Editing a minibinder against a bacterial putative restriction endonuclease domain-containing protein

Target sequence: MPEDRRYELIEGEFYLVPSPSVIHQRIAANLEAILRDYVREKDCGEVLFAPLDVVLSGQDVVQPDIMFISQERSGIVTDANIQGAPDLVVEVLSPSTAERDRTIKKKLYTRYGVRELWLVNAGVQTIELYSLTEGEEQPPRLFARSARKPLTSSLFEGLKVDLNEVF

Starting binder sequence: DRRRARRIRRAIYEVLIAISRIARELPDPELSRRYRSVAFHGLMRLRQAEYDSRLLEDLRRVLRAARRDLRRQRRAQ

Structure prediction before any mutation:
Amino acid sequence: MPEDRRYELIEGEFYLVPSPSVIHQRIAANLEAILRDYVREKDCGEVLFAPLDVVLSGQDVVQPDIMFISQERSGIVTDANIQGAPDLVVEVLSPSTAERDRTIKKKLYTRYGVRELWLVNAGVQTIELYSLTEGEEQPPRLFARSARKPLTSSLFEGLKVDLNEVF
Amino acid sequence: DRRRARRIRRAIYEVLIAISRIARELPDPELSRRYRSVAFHGLMRLRQAEYDSRLLEDLRRVLRAARRDLRRQRRAQ
């Protein structure tokens, strides 16, 4: 039904979660599959995806598009939701949420101990990778489909993500 | 019925959003914290499908109390 609305709670305020476009769904599914295959092969944790609540505090409840939770952090996974910070959060940007994701949500993830944030831009086919353990003001590593170089991450030793398989 | 459940769910969201707004505007930090806690727990009830018309009515009572508290604190200034 078009009237079913979902909200995130960020710093005590409610924000509407827009319905994903088909392109958003395809990109998220492709990237989730790549990450899930790697994580299963290495047996290093778990990949999960929206809709799923991540409760960071009594004022912060978000629904990241994709998340990775290492074996080390597996205790945050409950039957109902995630009670703590994943190691990785992936957000596929939409026009209505892009500014919030780059500002408020990045600060939030940094505060609660997310290690990496990936911001996926469908329009320009890029991924910005933020290493949050070095502070929120660090510039991202930028990966573009046009550059024909794989995405790499310190969270996933040996992983090479071909952006042609994502976009 | 699922349509009635969706209307109740939507009404609860609207009340929680209103409570959250008032909590932000309350000068007394202890009252603000308590109302924000109500909003958080109401959201958890919604996400776990643990809600009905009784919860909606209870939250409406809380919203009325929050509005009274805000008016009272503004008059004290």

Every structure here, and every gain, loss or tie in binding, is computed rather than measured.

1. Q: Would one expect R9D, R36L, L43Y and M44Y to weaken the starting design's binding? A: Yes, far weaker binding is predicted, so the start remains the incumbent, the best design so far. Binder Arg9 originally hydrogen-bonds to the backbone of target Arg5, and binder Arg36 lies against target Gln59. Binder Leu43 and Met44 together cover target Leu9, Phe14 and Val61. Two tyrosines may crowd this hydrophobic patch, but the variant cannot be placed reliably, and no single edit can be blamed.

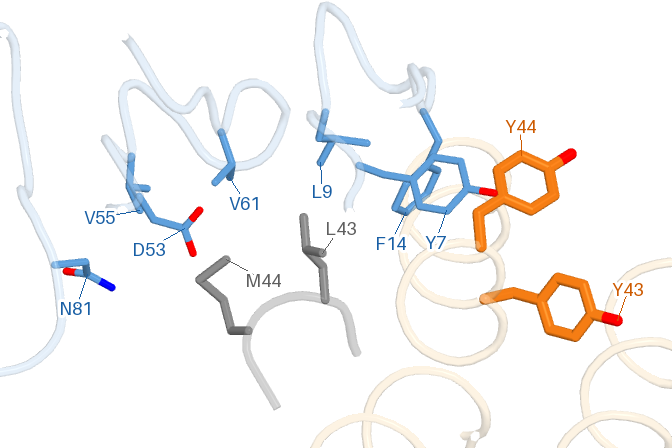
M44Y and L43Y, overlaid on the earlier pose near target Leu9, Phe14 and Val61, with old side chains gray, new ones orange and target residues blue. Here and below, any dashes link polar atoms that lie close in one sampled model; only those that persist from model to model count as bonds in the text.

2. Q: Will R10N, R24K and P27V let the binder engage the target more strongly? A: Yes, more strongly by prediction, and all three enter the incumbent. Binder Arg10 in helix 1 holds a positive charge near target Arg5, whereas neutral Asn10 only grazes target Pro2 and Arg5. Binder Lys24 keeps the salt bridge to target Glu13, and loop position 27 makes no lasting contact. Relief of repulsion is a plausible explanation, though it is not isolated.

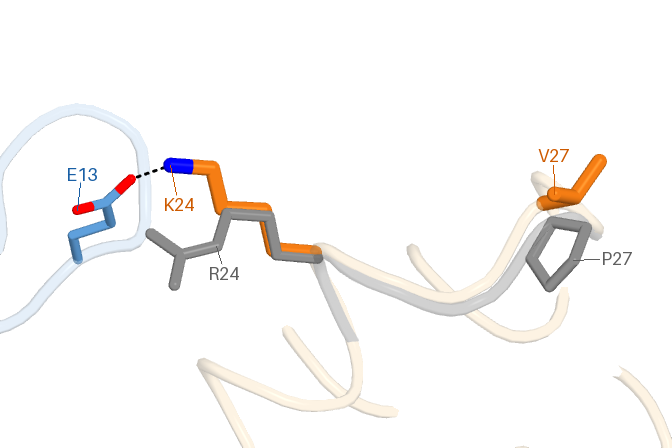
R24K and P27V, shown with target Glu13.

3. Q: If the incumbent acquires R3A, which way would binding move? A: Probably nowhere; the prediction stays flat, and the edit is dropped. Neither arginine nor alanine at this helix 1 position touches the target consistently.

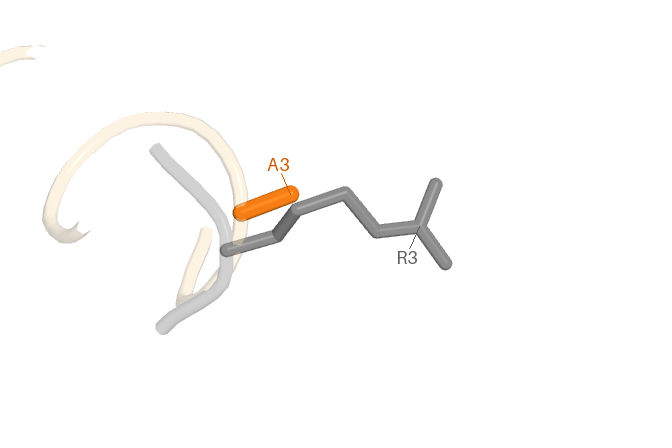
R3A, with no target residue close enough to draw.

4. Q: What does R33K do to the strength of the complex? A: Nothing notable in the model, so the incumbent stands. This helix 2 edit keeps the positive charge, and neither side chain has a regular partner on the target.

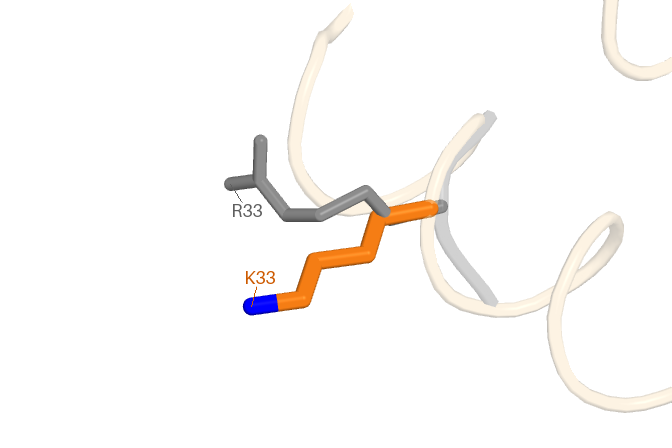
R33K, with no target residue in range.

5. Q: Could you check whether Y13F, L16Y, F40L and R47N give the target a stronger partner? A: No, a much weaker one is predicted, and the edits are discarded. In the incumbent, Tyr13 meets target Tyr7, Leu16 meets target Phe14, and Phe40 nestles among target Leu9, Val55, Gly58 and Val61. Binder Arg47 forms a salt bridge with target Asp53 and a hydrogen bond to the target's Tyr7 backbone. The variant has no dependable placement, perhaps because packing and charge pairing are disturbed together.

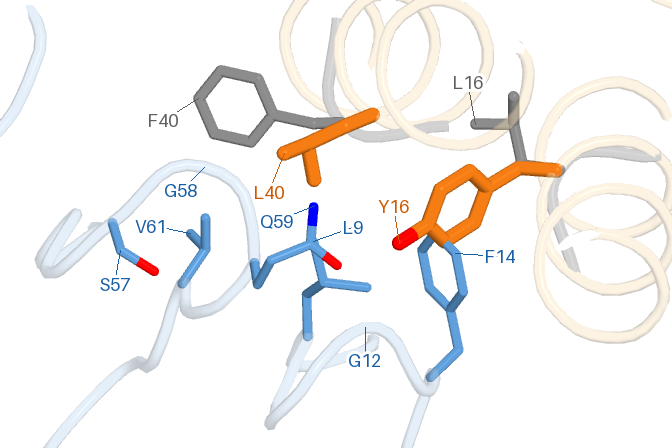
F40L and L16Y, overlaid on the earlier pose near target Leu9, Phe14, Gly58 and Val61.

6. Q: True or false: R9Q with R47A makes a weaker binder. A: True, predicted binding falls, and neither is kept. Binder Gln9 only brushes target Asp4 and lacks arginine's hydrogen bond to the target's Arg5 backbone. Binder Ala47 loses both the salt bridge to target Asp53 and the bond to the target's Tyr7 backbone. A new hydrogen bond from binder Ser20 to the backbone of target Gly12 apparently cannot compensate.

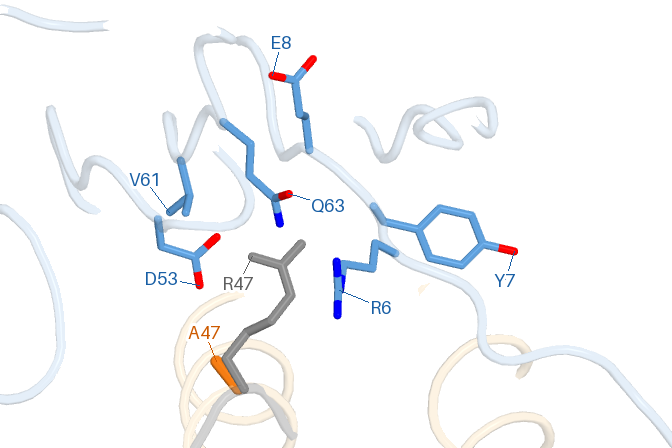
R47A near target Tyr7, Asp53 and Gln63.

7. Q: Would one anticipate that the V62D variant binds less well than the incumbent? A: No, better binding is predicted, and it becomes the incumbent. Position 62 in helix 3 has no persistent target contact before or after. Elsewhere, binder Arg3 and Arg6 settle against target Pro2, and binder Asn10 against target Arg5. The effect appears indirect, and the contacts do not show how it arises.

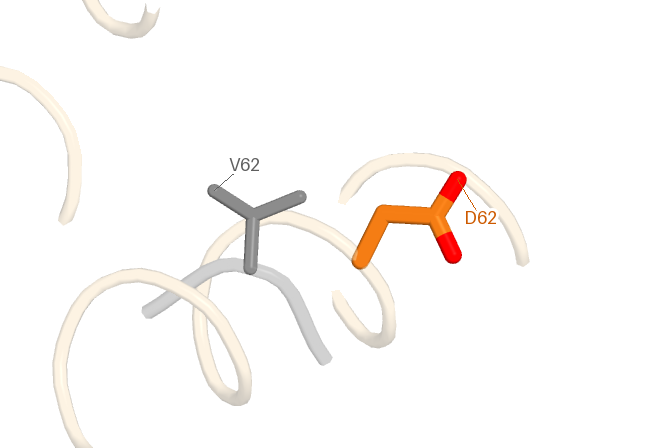
V62D, with the old binder overlaid on the new pose and no target residue in range.

8. Q: Will N10I, Y13F, L43F and Y51H let the binder hold the target more strongly? A: No, far less strongly in the model, so the incumbent stays. Binder Ile10 loses asparagine's hydrogen bond to the target's Glu3 backbone and its contact with target Arg5. In a binder loop, His51 loses tyrosine's hydrogen bond to target Asp4, and binder Arg3 and Arg6 also shed contacts. Both new phenylalanines still reach the target, which suggests the trouble lies along its polar N-terminal loop.

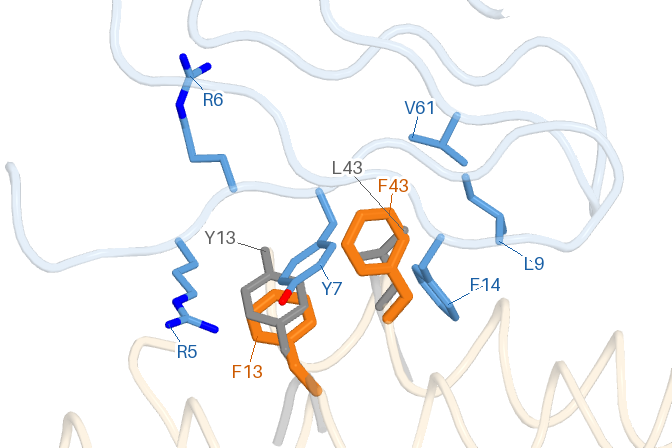
L43F and Y13F near target Tyr7, Leu9, Phe14 and Val61.

9. Q: Suppose the incumbent acquires R3H, L16I, M44A and R47A: where would binding go? A: Sharply downward by prediction, and none is retained. The edits alter binder residues that touch target Pro2, Phe14, Val61 and Asp53, respectively. No trustworthy bound arrangement emerges. The two alanines plausibly strip helix 2 of hydrophobic contact and its salt bridge.

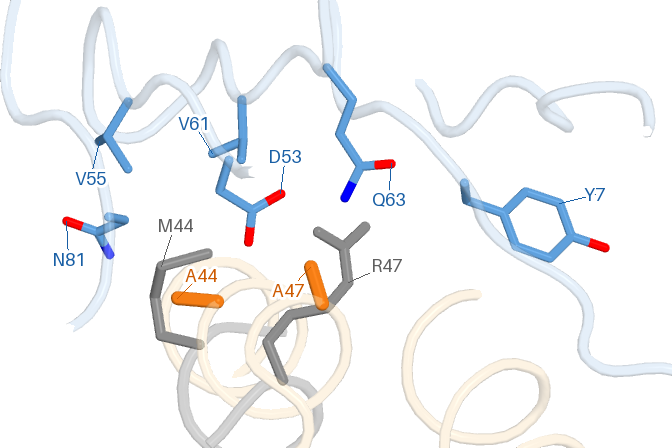
R47A and M44A, overlaid on the earlier pose near target Tyr7, Asp53 and Val61.

10. Q: What do E14D, S20A, R36G and L46I do to the complex? A: They are predicted to strengthen it, and all carry forward. Binder Asp14 keeps the salt bridge to target Arg5, and binder Ala20 stays against target Phe14 without serine's hydrogen bond. Binder Gly36 gives up target Gln59, while position 46 remains off the interface. Binder Arg9 gains a salt bridge to target Asp4, and binder Asn10 a backbone hydrogen bond with target Arg5. These gains may outweigh contacts lost by binder Arg3, Lys24 and Tyr51, including the salt bridge to target Glu13.

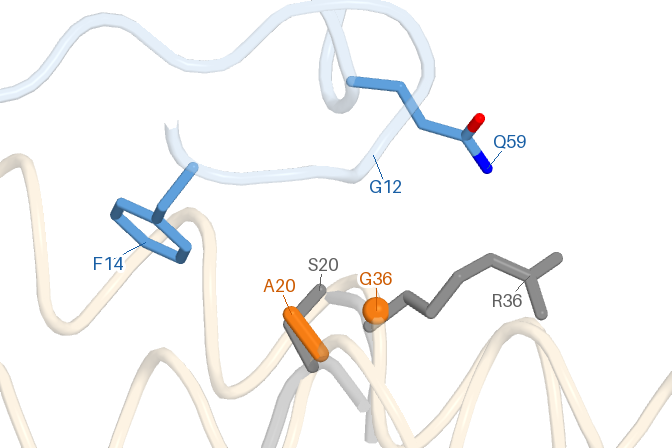
S20A and R36G near target Gly12, Phe14 and Gln59.

11. Q: Does R3A give the target a stronger partner than this incumbent? A: No, an equivalent one is predicted, so binder Arg3 stays. Again neither side chain holds a contact. Binder Asn10 loses its bond to the target's Glu3 backbone at no evident cost.

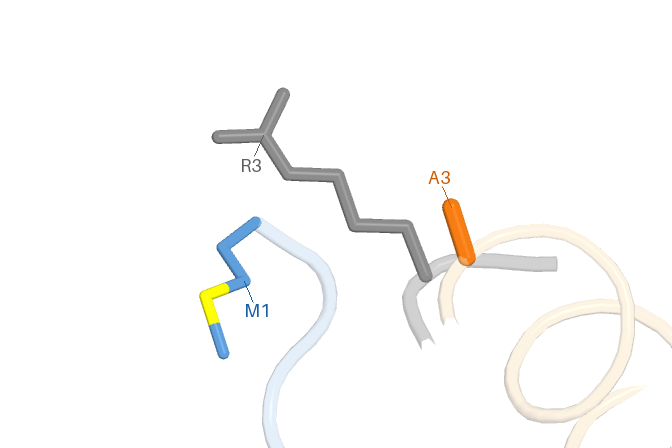
R3A near target Met1.

12. Q: True or false: R3M, N10W and L43K weaken binding. A: True, greatly so in the model, and the incumbent is unchanged. The variant finds no convincing position on the target. Binder position 3 has no steady contact to lose, but bulky tryptophan probably cannot reproduce binder Asn10's fit against target Glu3 and Arg5. Binder Lys43 would put a charge among the target's hydrophobic Leu9, Phe14 and Val61.

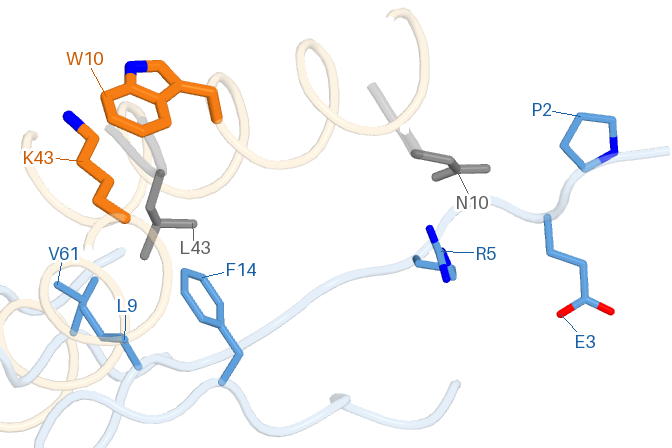
N10W and L43K, overlaid on the earlier pose near target Glu3, Arg5, Leu9 and Phe14.

13. Q: Would one expect weaker binding from N10R, A20S and K24R? A: Yes, weaker binding is expected, and these reversions are dropped. Binder Arg10 loses asparagine's hydrogen bonds and again brings positive charge near target Arg5. Binder Ser20 still touches target Phe14, and binder Arg24 regains the salt bridge to target Glu13. As in round 2, position 10 seems the likeliest cause.

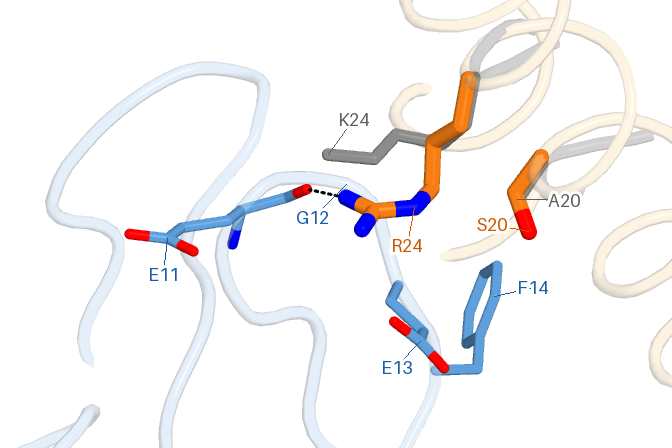
K24R and A20S near target Glu11, Gly12, Glu13 and Phe14.

14. Q: Will R3W, Y13F and I17F tighten the binder's grip? A: No, the predicted grip is far weaker, and the incumbent holds. Binder Trp3 gains contact with target Pro2, and binder Phe13 still meets target Tyr7. However, binder Ile17 spans target Tyr7 and Phe14, while its replacement reaches only Phe14. Binder Arg6 also loses a salt bridge to target Asp4. The larger ring at 17 may unseat helix 1, though the missing hydroxyl at 13 could matter too.

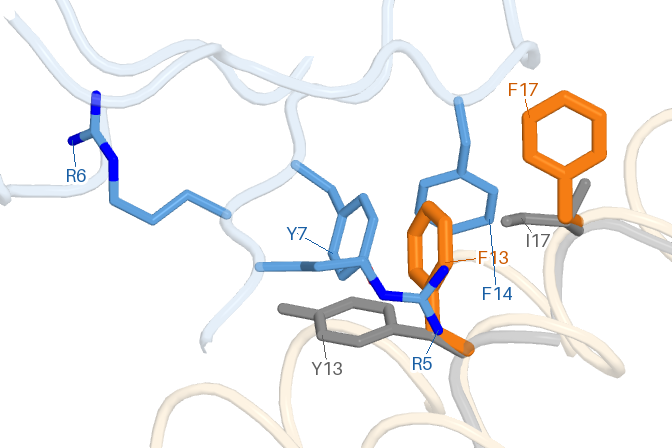
Y13F and I17F near target Arg5, Tyr7 and Phe14.

15. Q: If the incumbent takes on R3A and R9K, which way would binding move? A: Upward, by prediction, and both are adopted. Binder Lys9 preserves the salt bridge to target Asp4, binder Ala3 now rests against target Pro2, and binder Asn10 adds a hydrogen bond to target Arg5. Since R3A alone is neutral in round 11, the gain likely needs lysine, alone or together with the alanine.

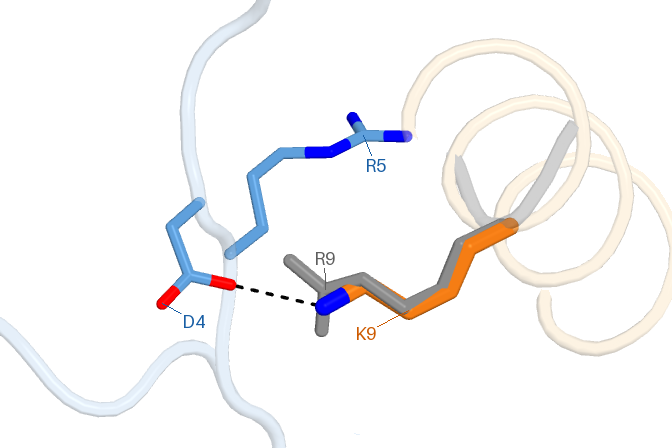
R9K near target Asp4 and Arg5.

16. Q: What does A39F do to the strength of the complex? A: It weakens it severely in the model and is rejected. Binder Ala39 in helix 2 sits directly against target Phe14. The variant cannot be placed with confidence, probably because this close fit leaves no room for another ring.

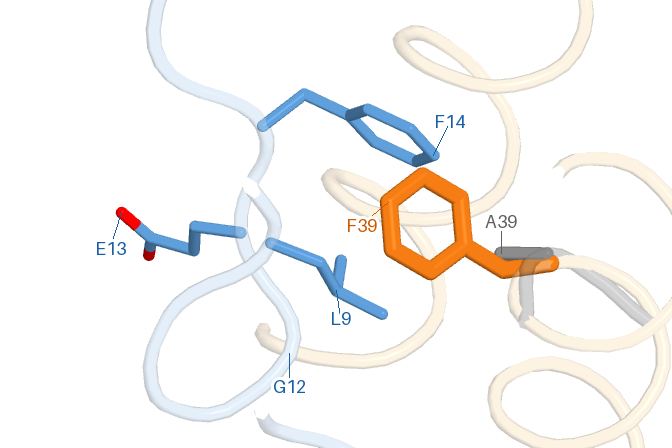
A39F, overlaid on the earlier pose near target Leu9, Gly12 and Phe14.

The best design is the incumbent from round 15, predicted to bind far better than the start. It carries R3A, R9K, R10N, E14D, S20A, R24K, P27V, R36G, L46I and V62D.

Final sequence: DRARARRIKNAIYDVLIAIARIAKELVDPELSRRYGSVAFHGLMRIRQAEYDSRLLEDLRRDLRAARRDLRRQRRAQ

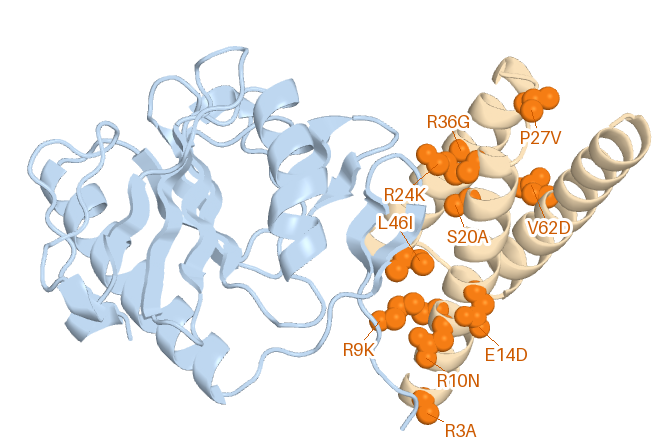
The final complex, with the target pale blue, the binder pale orange and side chains that differ from the start as orange spheres.

The predictions favor a closely fitted hydrophobic face over the target's strand residues Tyr7, Leu9, Phe14, Val55 and Val61. Binder Tyr13, Leu16, Ile17, Phe40, Leu43 and Met44 supply it, with small residues at 20 and 39. Beside this face, binder Arg47 pairs with target Asp53, and binder Lys24 reaches the backbone of target Glu11. Along the target's N-terminal loop, they favor lysine at binder position 9 for target Asp4, an acid at 14 for target Arg5, and a small, neutral hydrogen-bonding residue such as asparagine at 10.

The clearest thing to avoid is bulk at binder position 39. The predictions also disfavor variants with arginine or hydrophobic residues at 10, phenylalanine at 13 or 17, an aromatic ring or lysine at 43, or no arginine at 47, although these edits appear only in combination with others.